Mutating a minibinder against a PIN family toxin

The target is the PIN family toxin component of a toxin-antitoxin system from the Terrabacteria group.

Target sequence: MRVLIDTNILISALLFPSSVPARALLRAVSEDELVLCDQNIAELREVLRRKAPARLPAAEALLAELSYELIPAVVNTQKTIRDEKDQPILNAAVLYEVDAVVTGDKDFLSLGLARPRCLTAAQYLRKEW

Starting binder sequence: QRRRRARRILRLLVRFFLEDDDSFLRFIMAFLRRFLERVLGVRDLDGWTYEDYERYFDENDDAYGAFYRYWVDVDDDAFDRWTRRRR

Modelled complex:
């Protein structure tokens, strides 16, 4: 399964290393094919630069250790998700045929798409999706 | 090979968490408390540890995304002024 991990899951794993989001990231690394969107990586860096700049070197070490397929955000003119900054991530997941998006974002979770399936970290860990 | 990589990733997550336990953890704890009180309406948080917050979030899994938005949208200077008033 090709699984895209959203920025909020990465941040939650960093803040709570024993958490459900952290376990979801570790499952994607060990049991699935991790996908990251370039916009999610850019968001991670920007959030940490603004909120926790002393932690940027550790986050860069994490990114360097992760083995993932990098996909580019895809801009288009048709809006299908409420938060317009999330549309390029969704477009990339559709275009690059991602199987699942693991996210805490309700705008993704409410879409009801068959592919990608938008799942919470807990739903992803349950293996019945 | 994937298991070894997953163990290295776990160590990096723990390293990120532990690198600056006084200043960063204190600010995150203050954001966690305010988020639970003001956004989710949770009460009786006195004496909560970081592990109590983690357990709450794991039991209320949609709170992770909501906290992320709260944390990234809050103006740190305004929040720091707010925490000083409560001392």
């Amino acid at each position: 399964m090709r699984v895209l991990i959203d920025t909020n899951i990465l941040i939650s794993a960093l803040l709570f290393p024993s958490s459900v989001p952290a376990r979801a990231l570790l499952r994607a690394v060990s049991e699935d094919e991790l996908v990251l969107c370039d916009q999610n990586i850019a968001e991670l860096r920007e959030v940490l630069r603004r909120k926790a700049p002393a932690r940027l070197p550790a986050a860069e070490a994490l990114l360097a250790e992760l083995s993932y397929e990098l996909i580019p955000a895809v801009v288009n003119t048709q809006k299908t998700i409420r938060d317009e900054k999330d549309q390029p991530i969704l477009n990339a997941a559709v275009l690059y045929e991602v199987d699942a998006v693991v996210t805490g974002d309700k705008d993704f979770l409410s879409l009801g798409l068959a592919r990608p399936r938008c799942l919470t970290a807990a739903q992803y860990l349950r293996k019945e999706w | 090979q994937r298991r070894r990589r997953a163990r290295r990733i776990l160590r990096l997550l723990v390293r990120f968490f532990l690198e600056d336990d006084d200043s960063f953890l204190r600010f995150i704890m203050a954001f966690l408390r305010r988020f639970l009180e003001r956004v989710l309406g949770v009460r009786d948080l006195d004496g909560w540890t970081y592990e109590d917050y983690e357990r709450y979030f794991d039991e209320n899994d949609d709170a992770y995304g909501a906290f992320y938005r709260y944390w990234v949208d809050v103006d740190d200077d305004a929040f720091d002024r707010w925490t000083r008033r409560r001392r």

All structures and binding effects described here are computed predictions, not measurements.

Do the binder mutations R5T and F67S affect binding? R5 lies against target V29 and S67 and forms a salt bridge with target E65, while F67 grazes target L15.

Result: They don't appear to change predicted binding. T5 keeps only the contact with target V29, so the salt bridge seems dispensable. Mutations carry forward only when a variant improves on the running best, which remains the starting design.

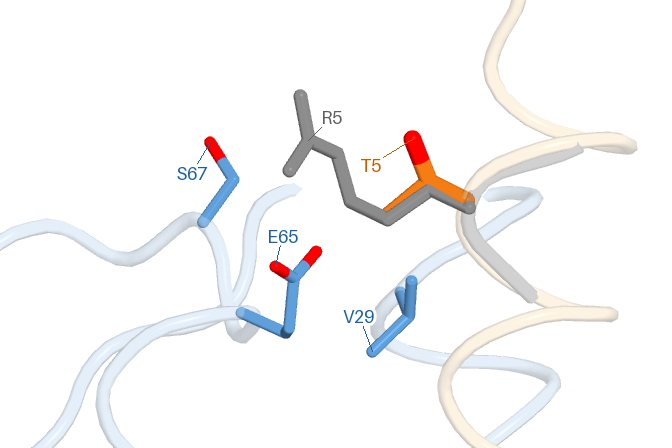
R5T is shown with the old side chain in gray, the new one in orange, and target V29, E65 and S67 in blue. Only one of the repeated predictions is pictured each time, with dashes for its possible hydrogen bonds; the text goes by what most predictions agree on, which may be fewer bonds.

How would V14E and D61S change the interaction? V14 brushes target P17, and D61 hydrogen-bonds to target T120 and touches target A122.

Result: They are predicted to weaken it. S61 loses the hydrogen bond and E14 puts a charge beside a nonpolar proline. Either could be responsible.

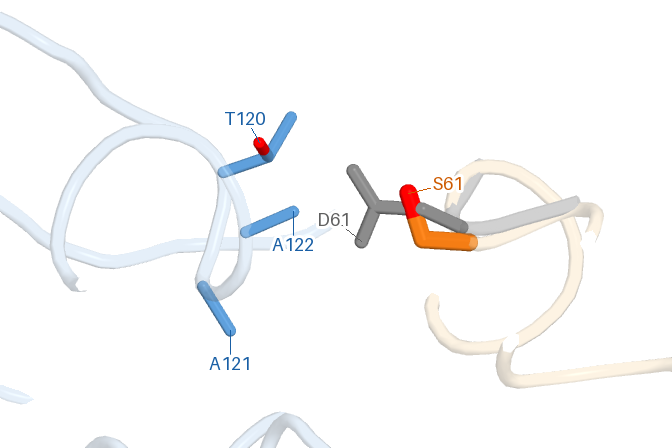
D61S is shown with target T120, A121 and A122.

How would R5M, L12E and D20S change engagement with the target? R5 pairs with target E65, L12 rests against target A61, L62 and E65, and D20 meets target R55.

Result: Modelled engagement is about unchanged. M5 and E12 make no lasting contact, but S20 hydrogen-bonds to target R55. The binder shifts and its R7 reaches target L26 and S30, which may compensate.

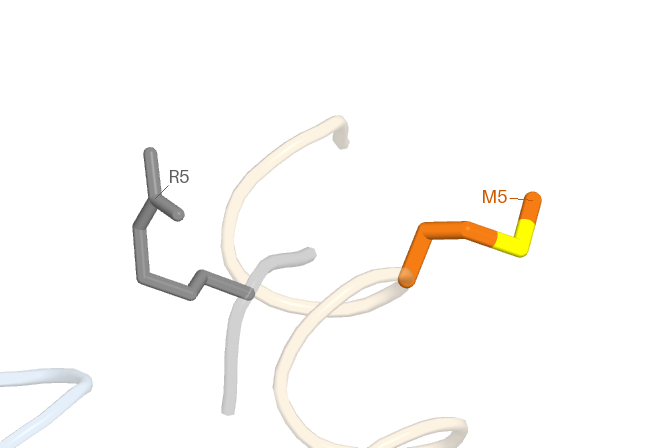
R5M is shown with the old binder laid onto the new pose.

Is the R2L, R15D variant a stronger binder? In the first helix, R2 touches target S30 and bonds to the backbone of target D32, while R15 skims target A58 and A61.

Result: No, it is predicted to bind about as well. L2 loses the hydrogen bond and D15 has no stable partner, suggesting that neither arginine is essential.

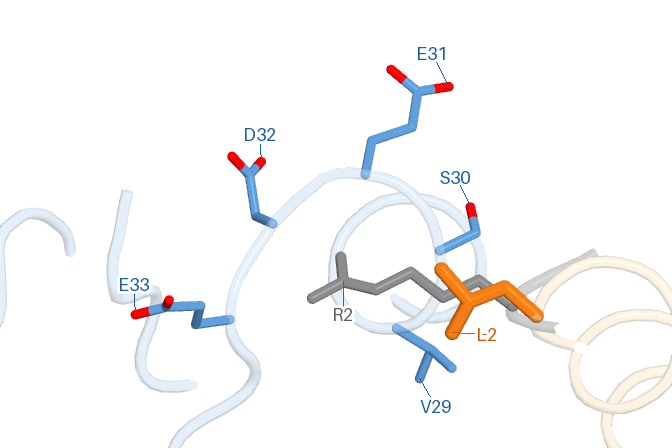
R2L is shown with target residues V29 through E33.

Is the R15K, F24I variant going to bind worse? R15 is at the fringe of the interface, while F24, in the second helix, sits against target L15, A52 and R55.

Result: Yes, far worse in the prediction. I24 no longer reaches target L15, and K15 makes no lasting contact. Since position 15 tolerates aspartate, losing the aromatic ring is the likelier cause.

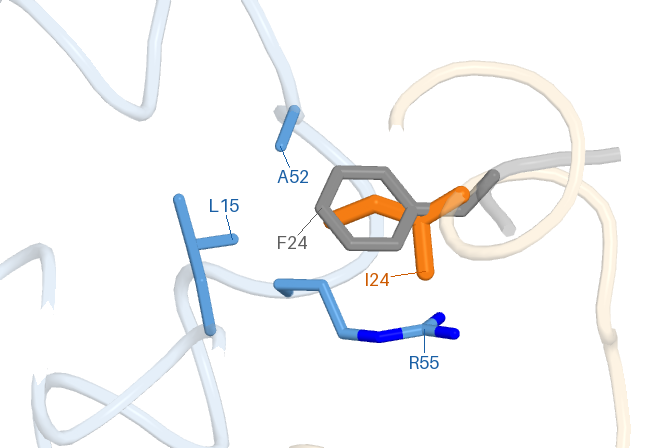
F24I is shown with target L15, A52 and R55.

What happens to affinity with L12A, R69H and D76Y? L12 covers target A61, L62 and E65, R69 grazes target D83 and D105, and D76 forms a salt bridge with target K51.

Result: Predicted affinity falls. A12 reaches only target L62, H69 stays peripheral, and Y76 loses the salt bridge. The earlier L12E variant sheds the leucine's contacts without penalty, so the alanine cannot simply be blamed.

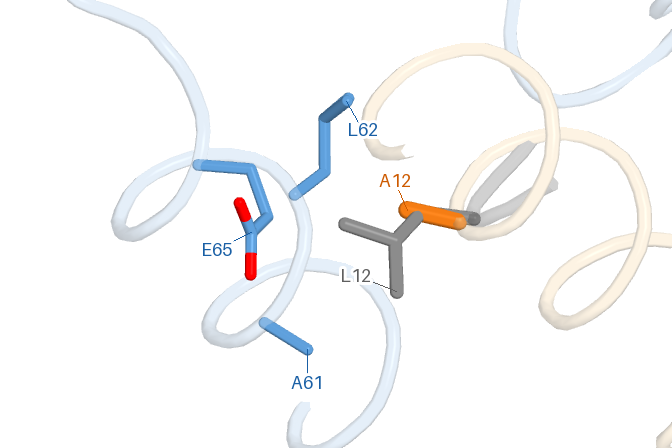
L12A is shown with target A61, L62 and E65.

Do F24D and V72R affect binding? F24 contacts target L15, A52 and R55, while V72 touches target V47 and bonds through its backbone to target R50.

Result: They seem to: predicted binding weakens greatly. D24 forms a salt bridge with target R55 and R72 with target E43, but position 24 loses its nonpolar contacts. As with F24I, the missing ring is a likely cause.

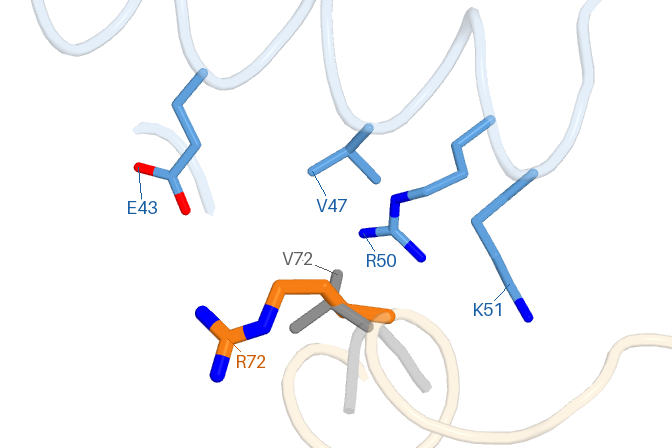
V72R is shown with target E43, V47, R50 and K51.

How would E19R, E54I and Y64L change the interaction? E19 brushes target A58, E54 hydrogen-bonds to the backbone of target S18 and S19, and Y64 lies across target S12, F16, S19 and P21.

Result: They are expected to weaken it sharply. R19 finds no stable partner, I54 cannot make those hydrogen bonds, and L64 loses target S19. A looser hold on this target loop may explain the drop.

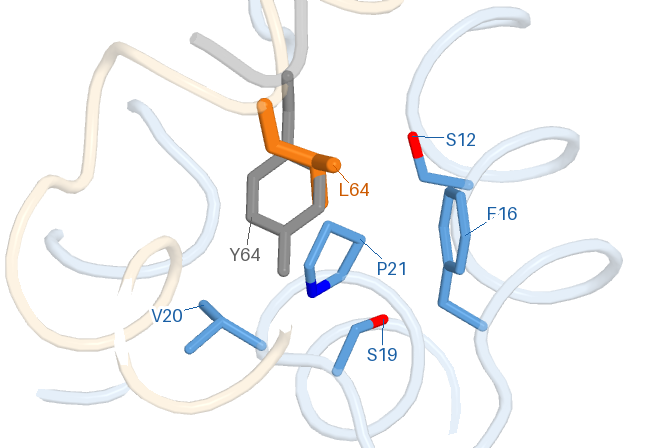
Y64L is shown with target S12, F16, S19, V20 and P21.

How would R5Y and L13F change engagement? R5 pairs with target E65, and L13 nestles among target A13, L14 and L62.

Result: Modelled engagement is far weaker. Y5 bonds to the backbone of target S67, and F13 adds target A22, L25 and L26 to its neighbors. The contacts don't explain the loss, though the larger ring may crowd a site that suits leucine.

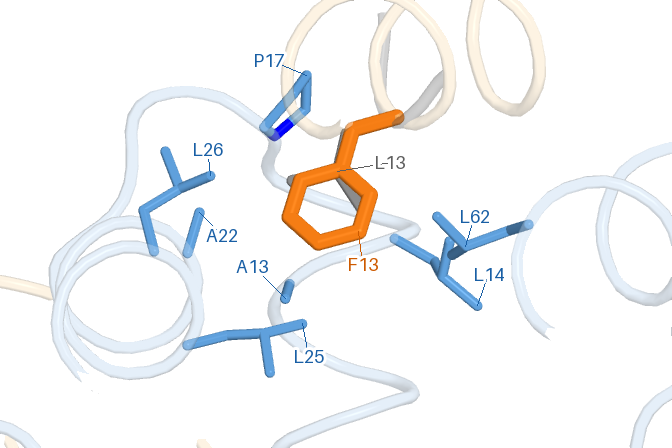
L13F is shown with target A13, L14, A22, L25, L26 and L62.

Is the A6R, D61Y variant a stronger binder? A6 lightly touches target L26, V29 and S30, and D61 hydrogen-bonds to target T120.

Result: No, it is predicted to be weaker. R6 bonds to the backbone of target L26, and Y61 to that of target A121. Both variants at position 61 lose the bond to target T120, which may matter, but neither isolates it.

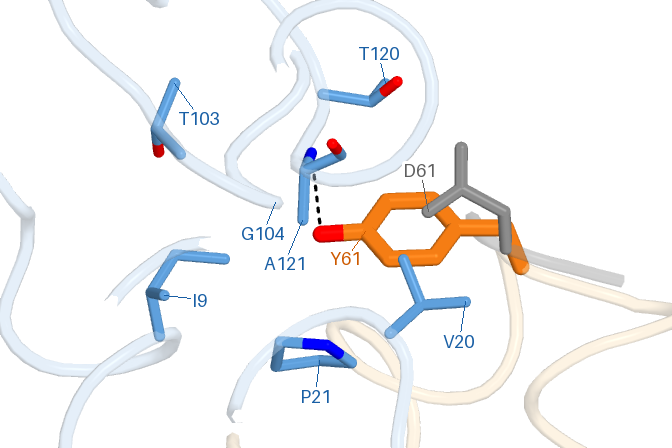
D61Y is shown with target V20, P21, T120 and A121.

Is the A6I, D20F, E54F variant going to bind worse? A6 sits near target S30, D20 meets target R55, and E54 grips the backbone of target S18 and S19.

Result: Yes, it is computed to bind far worse. I6 touches target S30 and F20 adds target L15, but F54 retains only target F16. This echoes E54I and suggests that the loop prefers a hydrogen-bond acceptor here.

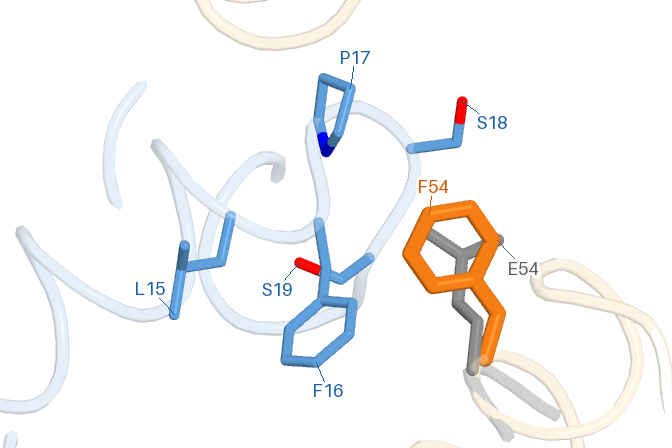
E54F is shown with target residues L15 through S19.

What happens to affinity with I28Y, D58E and V74A? I28 grazes target L15, D58 bonds to the backbone of target V20 and pairs with target R23, and V74's backbone bonds to target K51.

Result: Predicted affinity falls steeply. A74 keeps its bond, but the longer E58 keeps only the salt bridge. Y28 moves onto target L15 and F16 while binder F24 and Y50 lose contacts there, so it may displace useful neighbors.

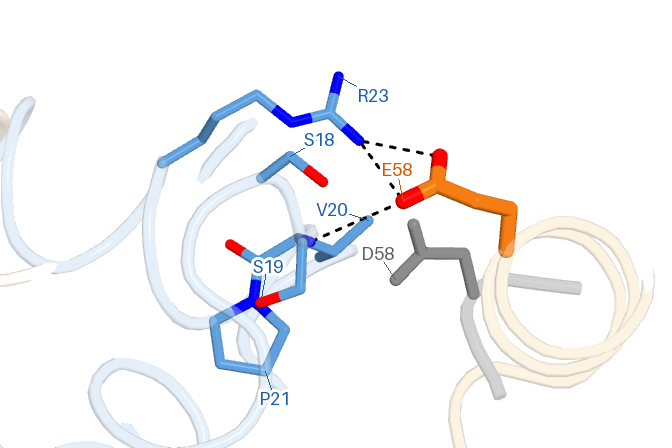
D58E is shown with target S18, S19, V20, P21 and R23.

Do R2L and W71L affect binding? R2 contacts target S30 and D32, while W71, in the fourth helix, spans target I11, L15, V47 and K51.

Result: They seem to: modelled binding weakens. L71 reaches only target K51. Because R2L is tolerated in an earlier variant, the probable cost is uncovering the nonpolar patch beneath the tryptophan.

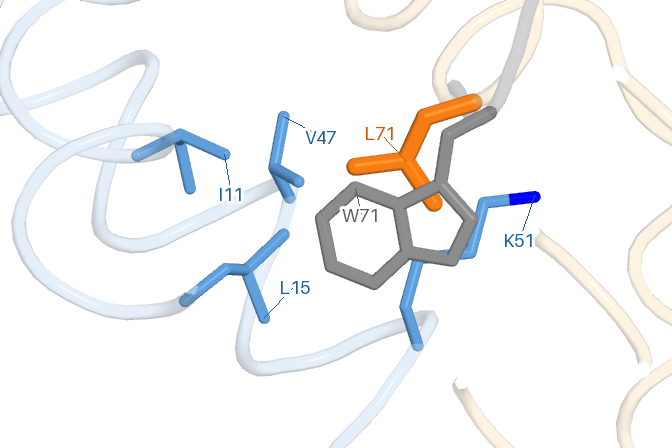
W71L is shown with target I11, L15, V47 and K51.

How would E51A and G65Y change the interaction? E51 has no lasting target contact, and G65, in the fourth helix, only just reaches target G104.

Result: They are predicted to strengthen it, and this variant becomes the running best. Y65 lies against target N8, G104 and D105, while A51 stays out of contact. The tyrosine plausibly fills space that glycine leaves empty, though the two mutations are not tested apart.

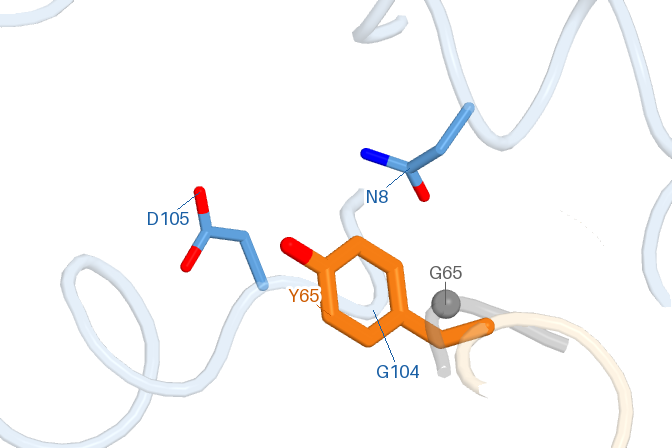
G65Y is shown with target N8, G104 and D105.

How would adding F17I, E19G and F57L change engagement? In the running best, F17 touches target L15 and P17, E19 forms a salt bridge with target R55, and F57 meets target F16.

Result: Modelled engagement strengthens, and all three join the running best. I17 and L57 keep the same partners, G19 gives up the salt bridge, and binder R15 and D75 gain backbone bonds to target R55 and K51, respectively. Smaller residues may let the binder settle more comfortably.

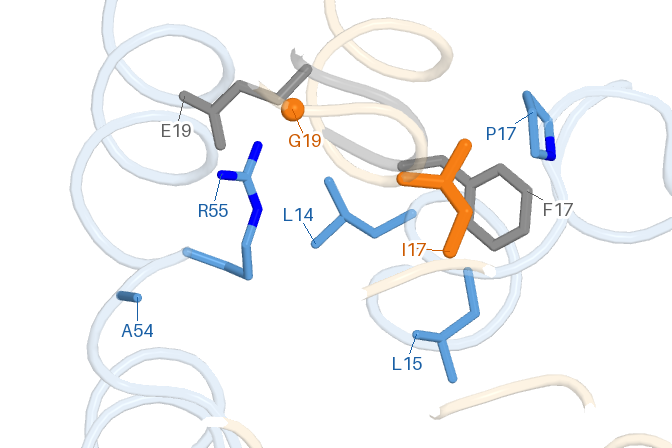
F17I and E19G are shown with target L14, L15, P17, A54 and R55.

Is the R3S, D80Q variant a stronger binder? R3 has no stable target partner, and D80, in the fifth helix, rests on target P53.

Result: No, it is expected to bind about as well. Neither new residue holds a target contact, so the touch on that proline appears to matter little.

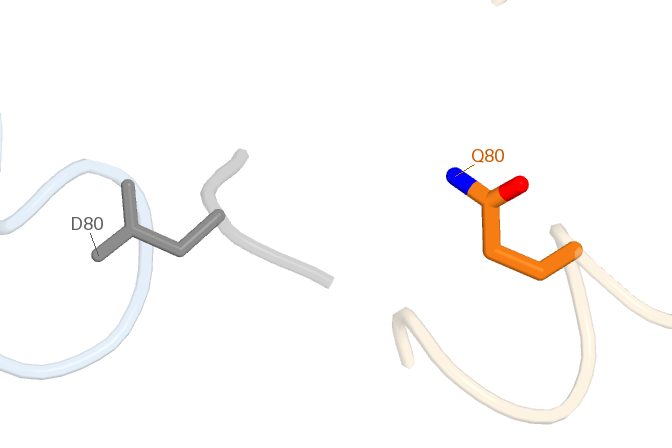
D80Q is shown with the old binder laid onto the new pose.

Is the D62E, V74T variant going to bind worse? D62 skims target K106, and V74 has no lasting contact in the running best.

Result: No, about equally in the prediction. E62 loses touch with the target. T74 gains a backbone bond to target K51 as binder D75 and F79 lose theirs, perhaps an even trade.

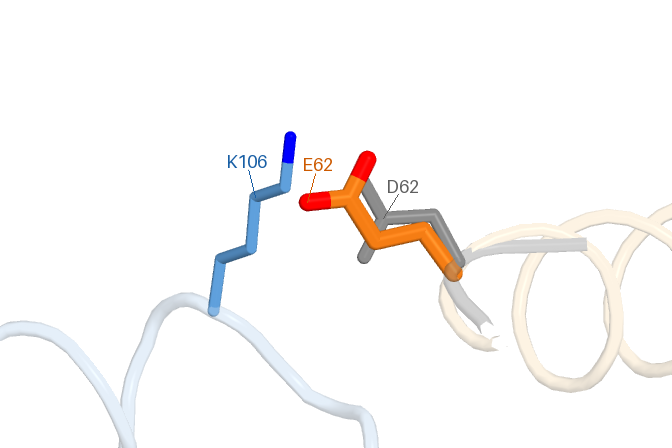
D62E is shown with target K106.

What happens to affinity with R2E and L57W? R2 now bonds to the backbone of target V29, S30 and D32, and L57 touches target F16.

Result: Computed affinity falls sharply. E2 loses those bonds and brings negative charge near target E31 and D32. W57 still meets target F16, but binder D58 loses target S19 and V20. Both repulsion and crowding are plausible.

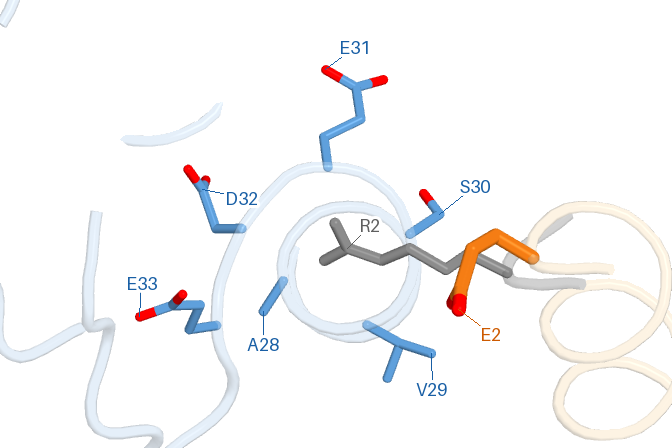
R2E is shown with target residues A28 through E33.

Do L57M and D76S affect binding? L57 sits against target F16, and D76 now only brushes target K51.

Result: They don't appear to alter predicted binding. M57 loses its contact and S76 gains a backbone bond to target K51, so neither old side chain seems essential here.

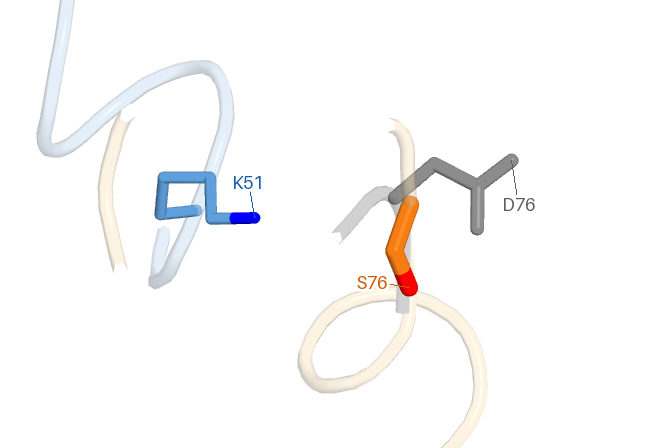
D76S is shown with target K51.

The best design overall carries F17I, E19G, E51A, F57L and G65Y. It is predicted to bind better than the start, and its interface is modelled with confidence.

Final binder sequence: QRRRRARRILRLLVRFILGDDDSFLRFIMAFLRRFLERVLGVRDLDGWTYADYERYLDENDDAYYAFYRYWVDVDDDAFDRWTRRRR

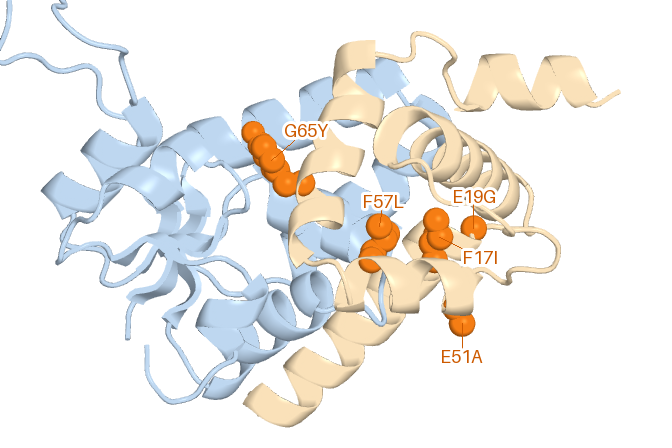
The final complex is shown with the target in pale blue, the binder in pale orange and the changed side chains as orange spheres.

What does this target want from a binder? The predictions favor well-fitted nonpolar cover around target I11, L14, L15 and F16, with an aromatic ring at binder position 24, tryptophan at 71 and leucine at 13. Binder I9, F16, Y50 and Y68 also line the interface but go untested. Along target S18 to R23, the predictions favor acidic side chains that reach the backbone, binder E54 and D58, with binder Y64 alongside. They also favor tyrosine at binder position 65 and medium-sized aliphatic residues at 17 and 57, accompanied by G19 and A51. Every variant combines mutations, so these assignments are inferences.

The predictions argue against replacing the binder's F24 or W71 with smaller residues, making position 54 hydrophobic, or adding large rings at 13, 28 or 57 beyond those of the starting design. Binder D61 is safer left alone, and position 2 is safer without a negative charge. Extra contacts and new salt bridges do not by themselves improve predicted binding, and fit appears to matter more.